The target was MalK, the ATP-binding protein of the bacterial maltose/maltodextrin transporter, with the sequence: MQMRTEIRSLHLRLKTTTVYVTHDQIEAMTMADRIVVMRDGHIAQAGAPLDLYDRPANTFVAGFIGSPAMNLIEGVGEGASVAAGGLRLPAMGASEGRKVIYGIRPEHLQLGASAEAPGLDAVVKVVEPTGSETHLVTEAGGREVVAVSRERVAVRPGDRVRLQADPVRAHLFDAGTGERIN

The starting binder was a 125-residue nanobody: QVQLQESGGGLVQAGGSLRLSCTTSGFLSRNSAISWFRQAPGEEREFVGEIQIGSGLTRYADSVKGRFTISRDNAKNTFYLQMNSLKTEDTAVYYCARTYLELSGGIFTVKYDPWGQGTQVTVSS

Predicted structure:
Amino acid sequence: MQMRTEIRSLHLRLKTTTVYVTHDQIEAMTMADRIVVMRDGHIAQAGAPLDLYDRPANTFVAGFIGSPAMNLIEGVGEGASVAAGGLRLPAMGASEGRKVIYGIRPEHLQLGASAEAPGLDAVVKVVEPTGSETHLVTEAGGREVVAVSRERVAVRPGDRVRLQADPVRAHLFDAGTGERIN
Amino acid sequence: QVQLQESGGGLVQAGGSLRLSCTTSGFLSRNSAISWFRQAPGEEREFVGEIQIGSGLTRYADSVKGRFTISRDNAKNTFYLQMNSLKTEDTAVYYCARTYLELSGGIFTVKYDPWGQGTQVTVSS
């Protein structure tokens, strides 16, 4: 929209983020070359916006950076997967018996067509089309799991679906400290 | 225009239990959290625990781990702080707050805004 473009142009000319304080992370992430996330007087993580998005250092950064927020699921490692409430979540480096928090970004979950691939059986609760994306709020293993599809999907609330995650895209955090372990 | 209101405080004997409520109105982004704090007279406000809105992941201060549990009732937009095995040192005004990240000068800082008005918990020996 013309007004939004003019506001963005003014912000860039002033070269300061203090002129335009926003709760919307998307706008904030596009305006900085490096960002620091501070929590209780300590640096939770510092780096380029994409580094915070792609490799959050802890569950705090993972849960607050990104739109929608990362799915974070408590579980126990089984080597190549995390066991969580009847779910088997594919991941690399999930040491046997370790209490972990499994993370997967909504856009890294795909609607699967094969029952043979590793994945999550889920029930669709809400379908939120946004024009360019569809946000699926689902329930899997008694917990909410959000997925994002860039394609139109013919699913409705109540439908059973299979969600697939590449284990390379999985994030692992220590359950006690919340710090990244993979 | 998020608003928060605590309730459920009162007098309880040591070893007892109490459940606090934080009733919310307005929109809570999935990239935010509800955090519980407490403040005893003459002391600074102390973190108790929090629940992330998007993931439901919880964390707790060491002083309350194993005794306090945070949960959510989605149907009522209400968050609970279940306090078990209460000790006299748990006596304080308890507050809930919305927790989010605010950017200023290339730094994301955790902000707590708004706060509820607080509810008094008194644990007698």

Both chains are numbered sequentially, without an antibody numbering scheme. The site comprised a target strand spanning Ile35 to Arg39 and a neighbouring hydrophobic surface formed by Phe60, Phe64 and Ile65. The nanobody's CDR3 loop paired with the strand through backbone hydrogen bonds, while CDR1 and CDR2 reached target Phe64, Leu72 and Glu144. All structures and effects described here came from a structural model and remain plausible but untested predictions. Each mutant was made from, and compared with, the best design so far, termed the current lead.

## Leu57Ile/Phe108Leu

This pair of substitutions was predicted to leave binding essentially unchanged. In CDR2, Ile57 still lay against target Leu72, Glu74 and Ile101 but lost Thr59. In CDR3, Leu108 kept the backbone hydrogen bonds to target Val36 and Met38, exchanging contacts with Ala28 and Ile65 for Met29. These hydrophobic replacements appeared tolerable, but the starting design remained the current lead.

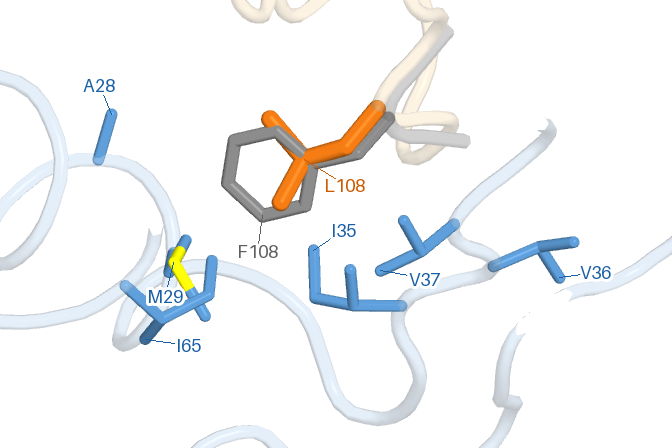
Phe108Leu beside target Ala28, Met29, Ile35, Val37 and Ile65, with the old side chain gray, the new one orange and target residues blue. Each close-up shows one of several predicted models, with close polar atoms joined by dashes; the text follows the consensus of the predictions, so the two can differ.

## Gly54Thr

Gly54Thr, in CDR2, was predicted to weaken binding and was discarded. Like glycine, threonine only grazed target Glu144, while binder Asn31 lost its packing against target Phe64. The branched side chain may have disturbed the adjacent loops without offering anything in return.

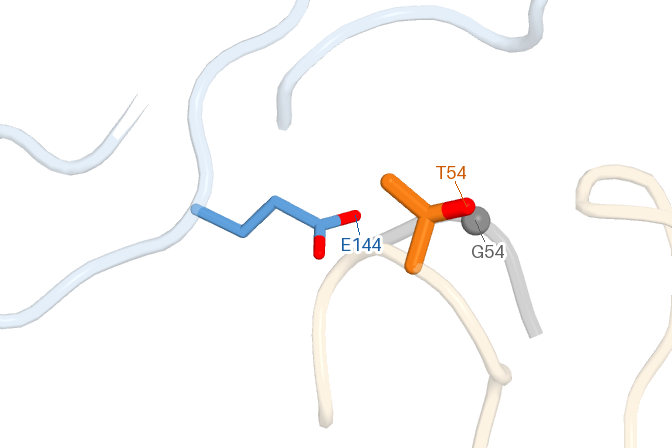
Gly54Thr near target Glu144.

## Glu50Tyr/Thr99Ala

The model predicted that Glu50Tyr/Thr99Ala would impair binding. In CDR2, Tyr50 rested on target Phe60, but the glutamate's salt bridge to target Arg39 was gone. CDR3 position 99 stayed at the fringe of target Phe64. Loss of the charge pair was a plausible cause, although the substitutions were not tested separately. Neither was retained.

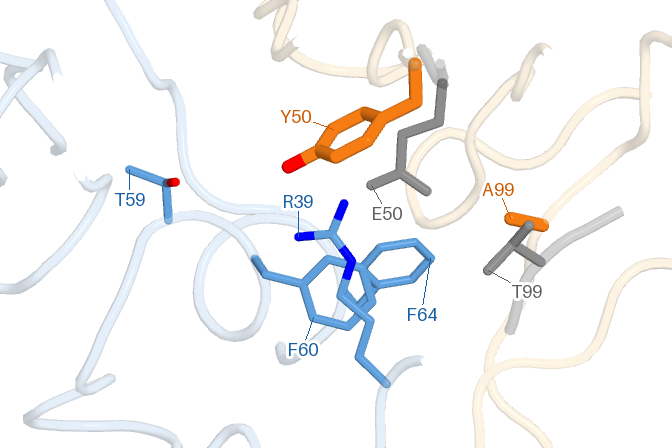
Glu50Tyr/Thr99Ala with target Arg39, Thr59, Phe60 and Phe64.

## Tyr100Arg

Predicted binding was about the same with Tyr100Arg. Either side chain at this CDR3 position made only marginal contact with target Phe64, which probably explained why exchanging an aromatic ring for a positive charge mattered little. The current lead stood.

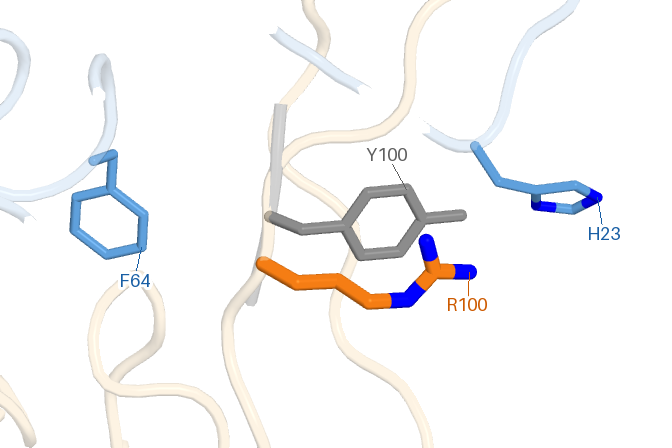
Tyr100Arg near target His23 and Phe64.

## Tyr100Arg/Gly106Ala

Tyr100Arg/Gly106Ala was predicted to improve binding and became the current lead. In CDR3, Ala106 preserved the backbone hydrogen bond to target Val36 and added packing against Ile35. Nearby, binder Thr109 replaced binder Ile107 against target Met38. Since Tyr100Arg alone had been neutral, the gain most likely came from alanine, whose methyl group could both cover hydrophobic surface and restrain the paired backbone.

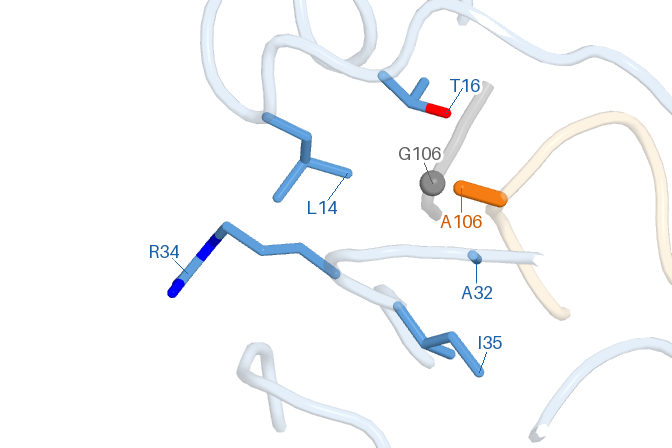
Gly106Ala with target Leu14, Thr16, Ala32, Arg34 and Ile35.

## Ser32Gly

In CDR1, Ser32Gly was predicted to strengthen binding, and it was carried forward. Serine had lightly brushed target Phe64, and glycine brushed both Gly63 and Phe64. Such faint contacts did not explain the gain, though glycine may have allowed a more favorable loop conformation.

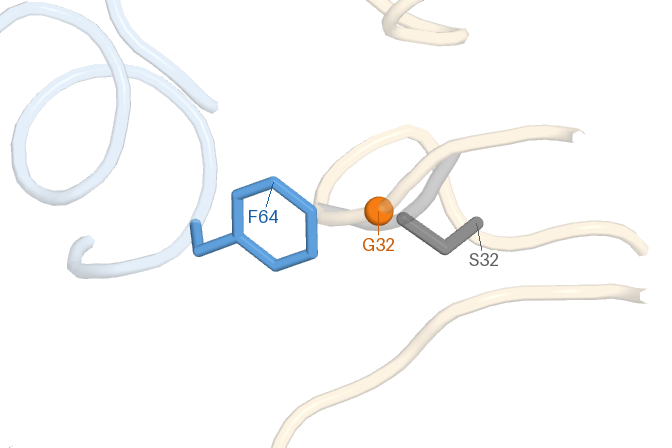
Ser32Gly beside target Phe64.

## Gly32Tyr/Thr109Leu

This mutant was predicted to impair binding severely and was rejected. Binder Gly32 had sat at the edge of target Gly63 and Phe64, and CDR3 Thr109 against target Met38. The mutant could not be placed reliably, so its contacts were unknown. Crowding by tyrosine was conceivable, but Leu109 could also have been responsible.

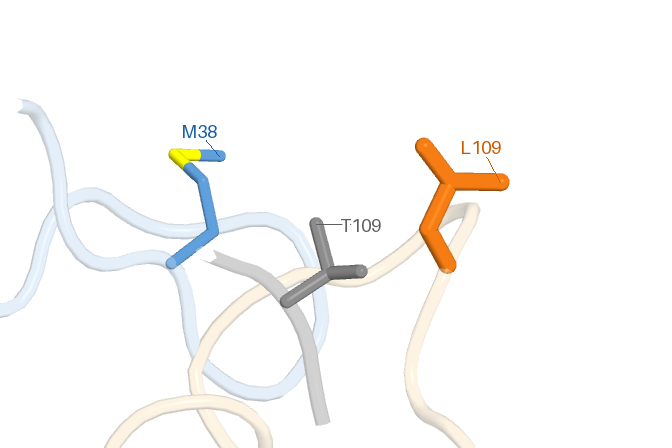
Thr109Leu beside target Met38, with the mutant superimposed on the earlier design's pose.

## Gly54Arg

Gly54Arg was predicted to weaken binding and was not kept. Where glycine had scarcely reached the target, arginine formed a salt bridge with Glu144, touched Val146 and hydrogen-bonded to Asn71 and the backbone of Ala69 and Met70. However, binder Asn31 lost its packing against target Phe64 and Ala69. Threonine had also cost the Phe64 contact, suggesting that a side chain at position 54 unsettled CDR1 by more than new interactions could repay.

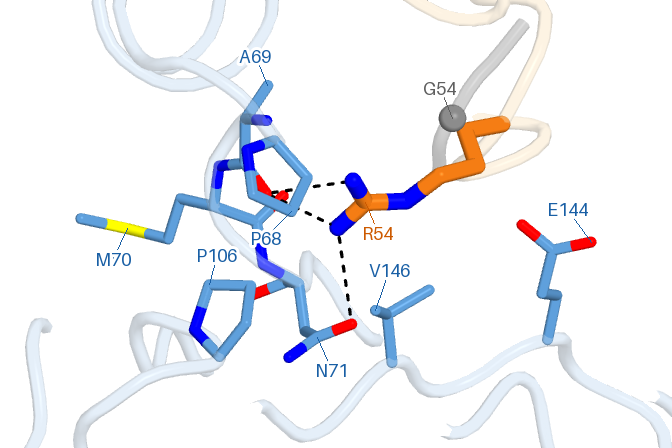
Gly54Arg among target Ala69, Met70, Asn71, Glu144 and Val146.

## Leu57Ile/Ala106Gly

Together, Leu57Ile and Ala106Gly were predicted to weaken binding greatly. Binder Ile57 again lost target Thr59, and binder Gly106 gave up target Ile35 while keeping its backbone hydrogen bond. The result was consistent with a useful role for the alanine methyl group, although isoleucine may have contributed to the loss. The current lead kept Leu57 and Ala106.

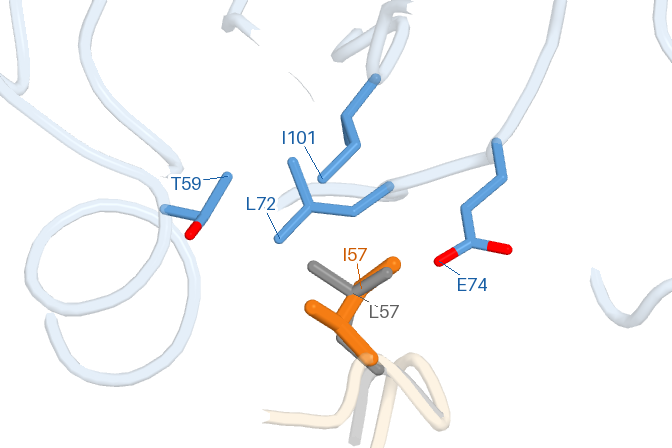
Leu57Ile with target Thr59, Leu72, Glu74 and Ile101.

## Phe108Arg

Phe108Arg was predicted to impair binding sharply and was dropped. In the current lead, the ring lay among target Asp24, Gln25, Ala28, Ile35, Val37 and Ile65, while its backbone paired with Val36 and Met38. No dependable binding arrangement emerged for the mutant, probably because burying a charge in this largely hydrophobic pocket was costly.

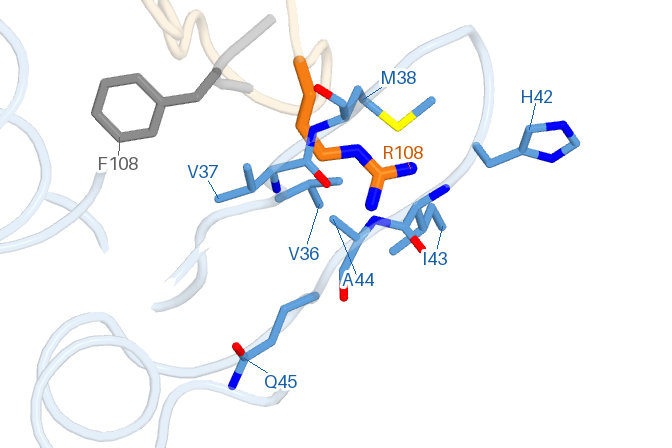
Phe108Arg overlaid on the earlier design's pose, near target Val36 to Met38 and His42 to Gln45.

## Ser29Leu/Gly32Leu

The CDR1 mutant Ser29Leu/Gly32Leu was predicted to weaken binding markedly. Leu29 lost serine's slight contact with target Tyr20, and Leu32 merely skimmed target Phe64. In CDR3, Leu101 lost target Val37 and Ile65, and binder Phe108 also lost Ile65. Added bulk in CDR1 may thus have shifted CDR3, though neither substitution could be singled out. Both were discarded.

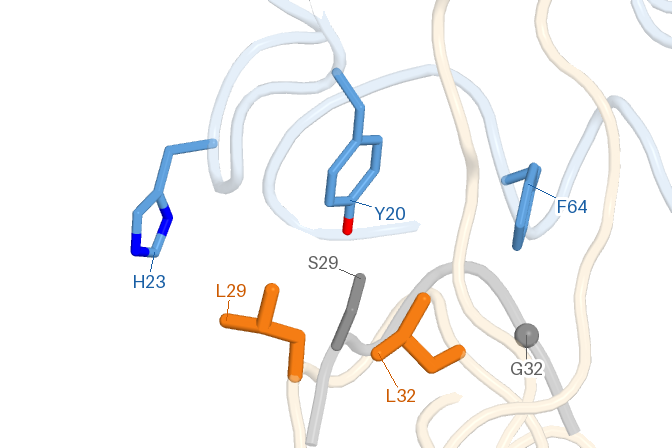
Ser29Leu/Gly32Leu with target Tyr20, His23 and Phe64.

## Leu103Phe

The model predicted that Leu103Phe, in CDR3, would improve binding, making this mutant the current lead. Leucine had contacted target Asp24 and Ala28. Phenylalanine also covered Thr22, His23 and Gln25, and formed a backbone hydrogen bond with Thr22. Further backbone bonds linked binder Gly105 to target Tyr20 and binder Val110 to target Met38. The broad ring appeared to fit this target loop better and to help seat the rest of CDR3.

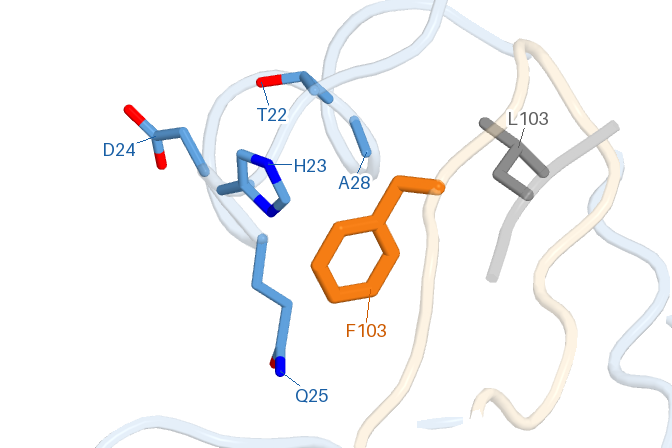
Leu103Phe against target Thr22, His23, Asp24, Gln25 and Ala28.

## Ile107Asn

Ile107Asn was predicted to impair binding severely and was rejected. This CDR3 isoleucine had nestled against target Val36 and the helical residues Leu10 and His11, whereas the mutant's position on the target was uncertain. A polar amide was presumably a poor replacement in this mostly nonpolar setting.

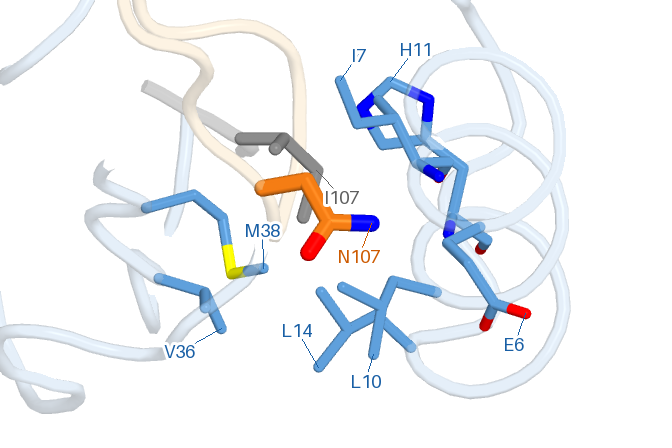
Ile107Asn placed in the earlier design's pose, with target Ile7, Leu10, His11, Leu14 and Val36.

## Glu50Asp

Glu50Asp made no appreciable difference to predicted binding and was not adopted. The shorter acid preserved the salt bridge to target Arg39. Target Asp40 gained a salt bridge with binder Arg59 but lost its hydrogen bond from binder Tyr112, and binder Val110 lost its backbone bond to target Met38. These changes may have roughly cancelled.

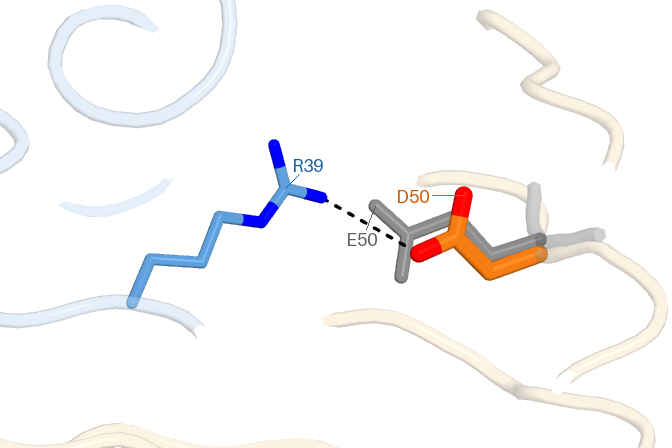
Glu50Asp beside target Arg39.

## Thr99Asn/Leu101Tyr

In CDR3, Thr99Asn/Leu101Tyr was predicted to weaken binding greatly and was not retained. Thr99 had by now packed against target Phe64, which asparagine hardly reached. Binder Tyr101 kept target Phe64 and hydrogen-bonded to Gln25, but lost leucine's contacts with Phe60 and Ile65. Binder Phe103 also lost its packing on target Thr22, His23 and Asp24. The pair apparently sacrificed more packing than the new contacts could replace.

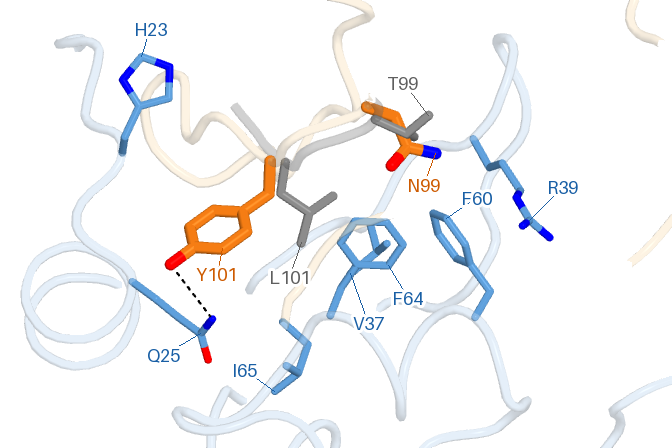
Thr99Asn/Leu101Tyr with target His23, Gln25, Phe60, Phe64 and Ile65.

## The final design and its interface

The best design, Ser32Gly/Tyr100Arg/Leu103Phe/Gly106Ala, was predicted to bind far more strongly than the starting nanobody. Its sequence was: QVQLQESGGGLVQAGGSLRLSCTTSGFLSRNGAISWFRQAPGEEREFVGEIQIGSGLTRYADSVKGRFTISRDNAKNTFYLQMNSLKTEDTAVYYCARTRLEFSGAIFTVKYDPWGQGTQVTVSS

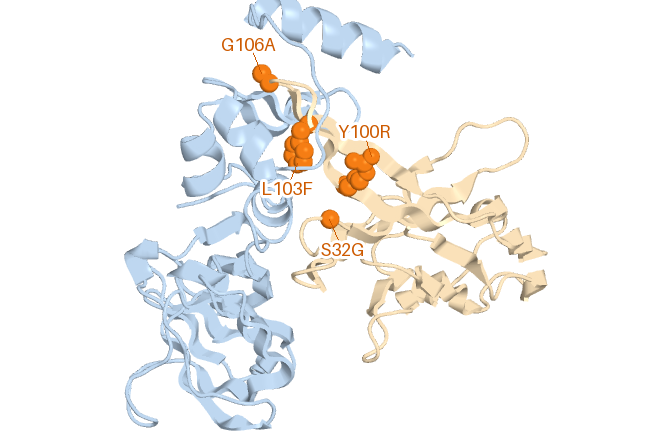
The final complex, with MalK pale blue, the nanobody pale orange and the side chains that differ from the start as orange spheres.

Against MalK, the predictions favored a CDR3 that paired its backbone with target Val36 and Met38 and surrounded that pairing with hydrophobic side chains. On the binder, this meant leucine at 101, an aromatic ring at 103, alanine rather than glycine at 106, isoleucine at 107, and phenylalanine or possibly leucine at 108. Position 100 accepted tyrosine or arginine. Outside CDR3, the predictions supported an acidic residue at 50 facing target Arg39, retention of Leu57, and glycine at 32 and 54. They disfavored a polar residue at 107, a charge at 108 and a side chain at 54, even one that added contacts. Bulk at 32 and tyrosine at 101 also appeared unfavorable, although that evidence came only from double mutants.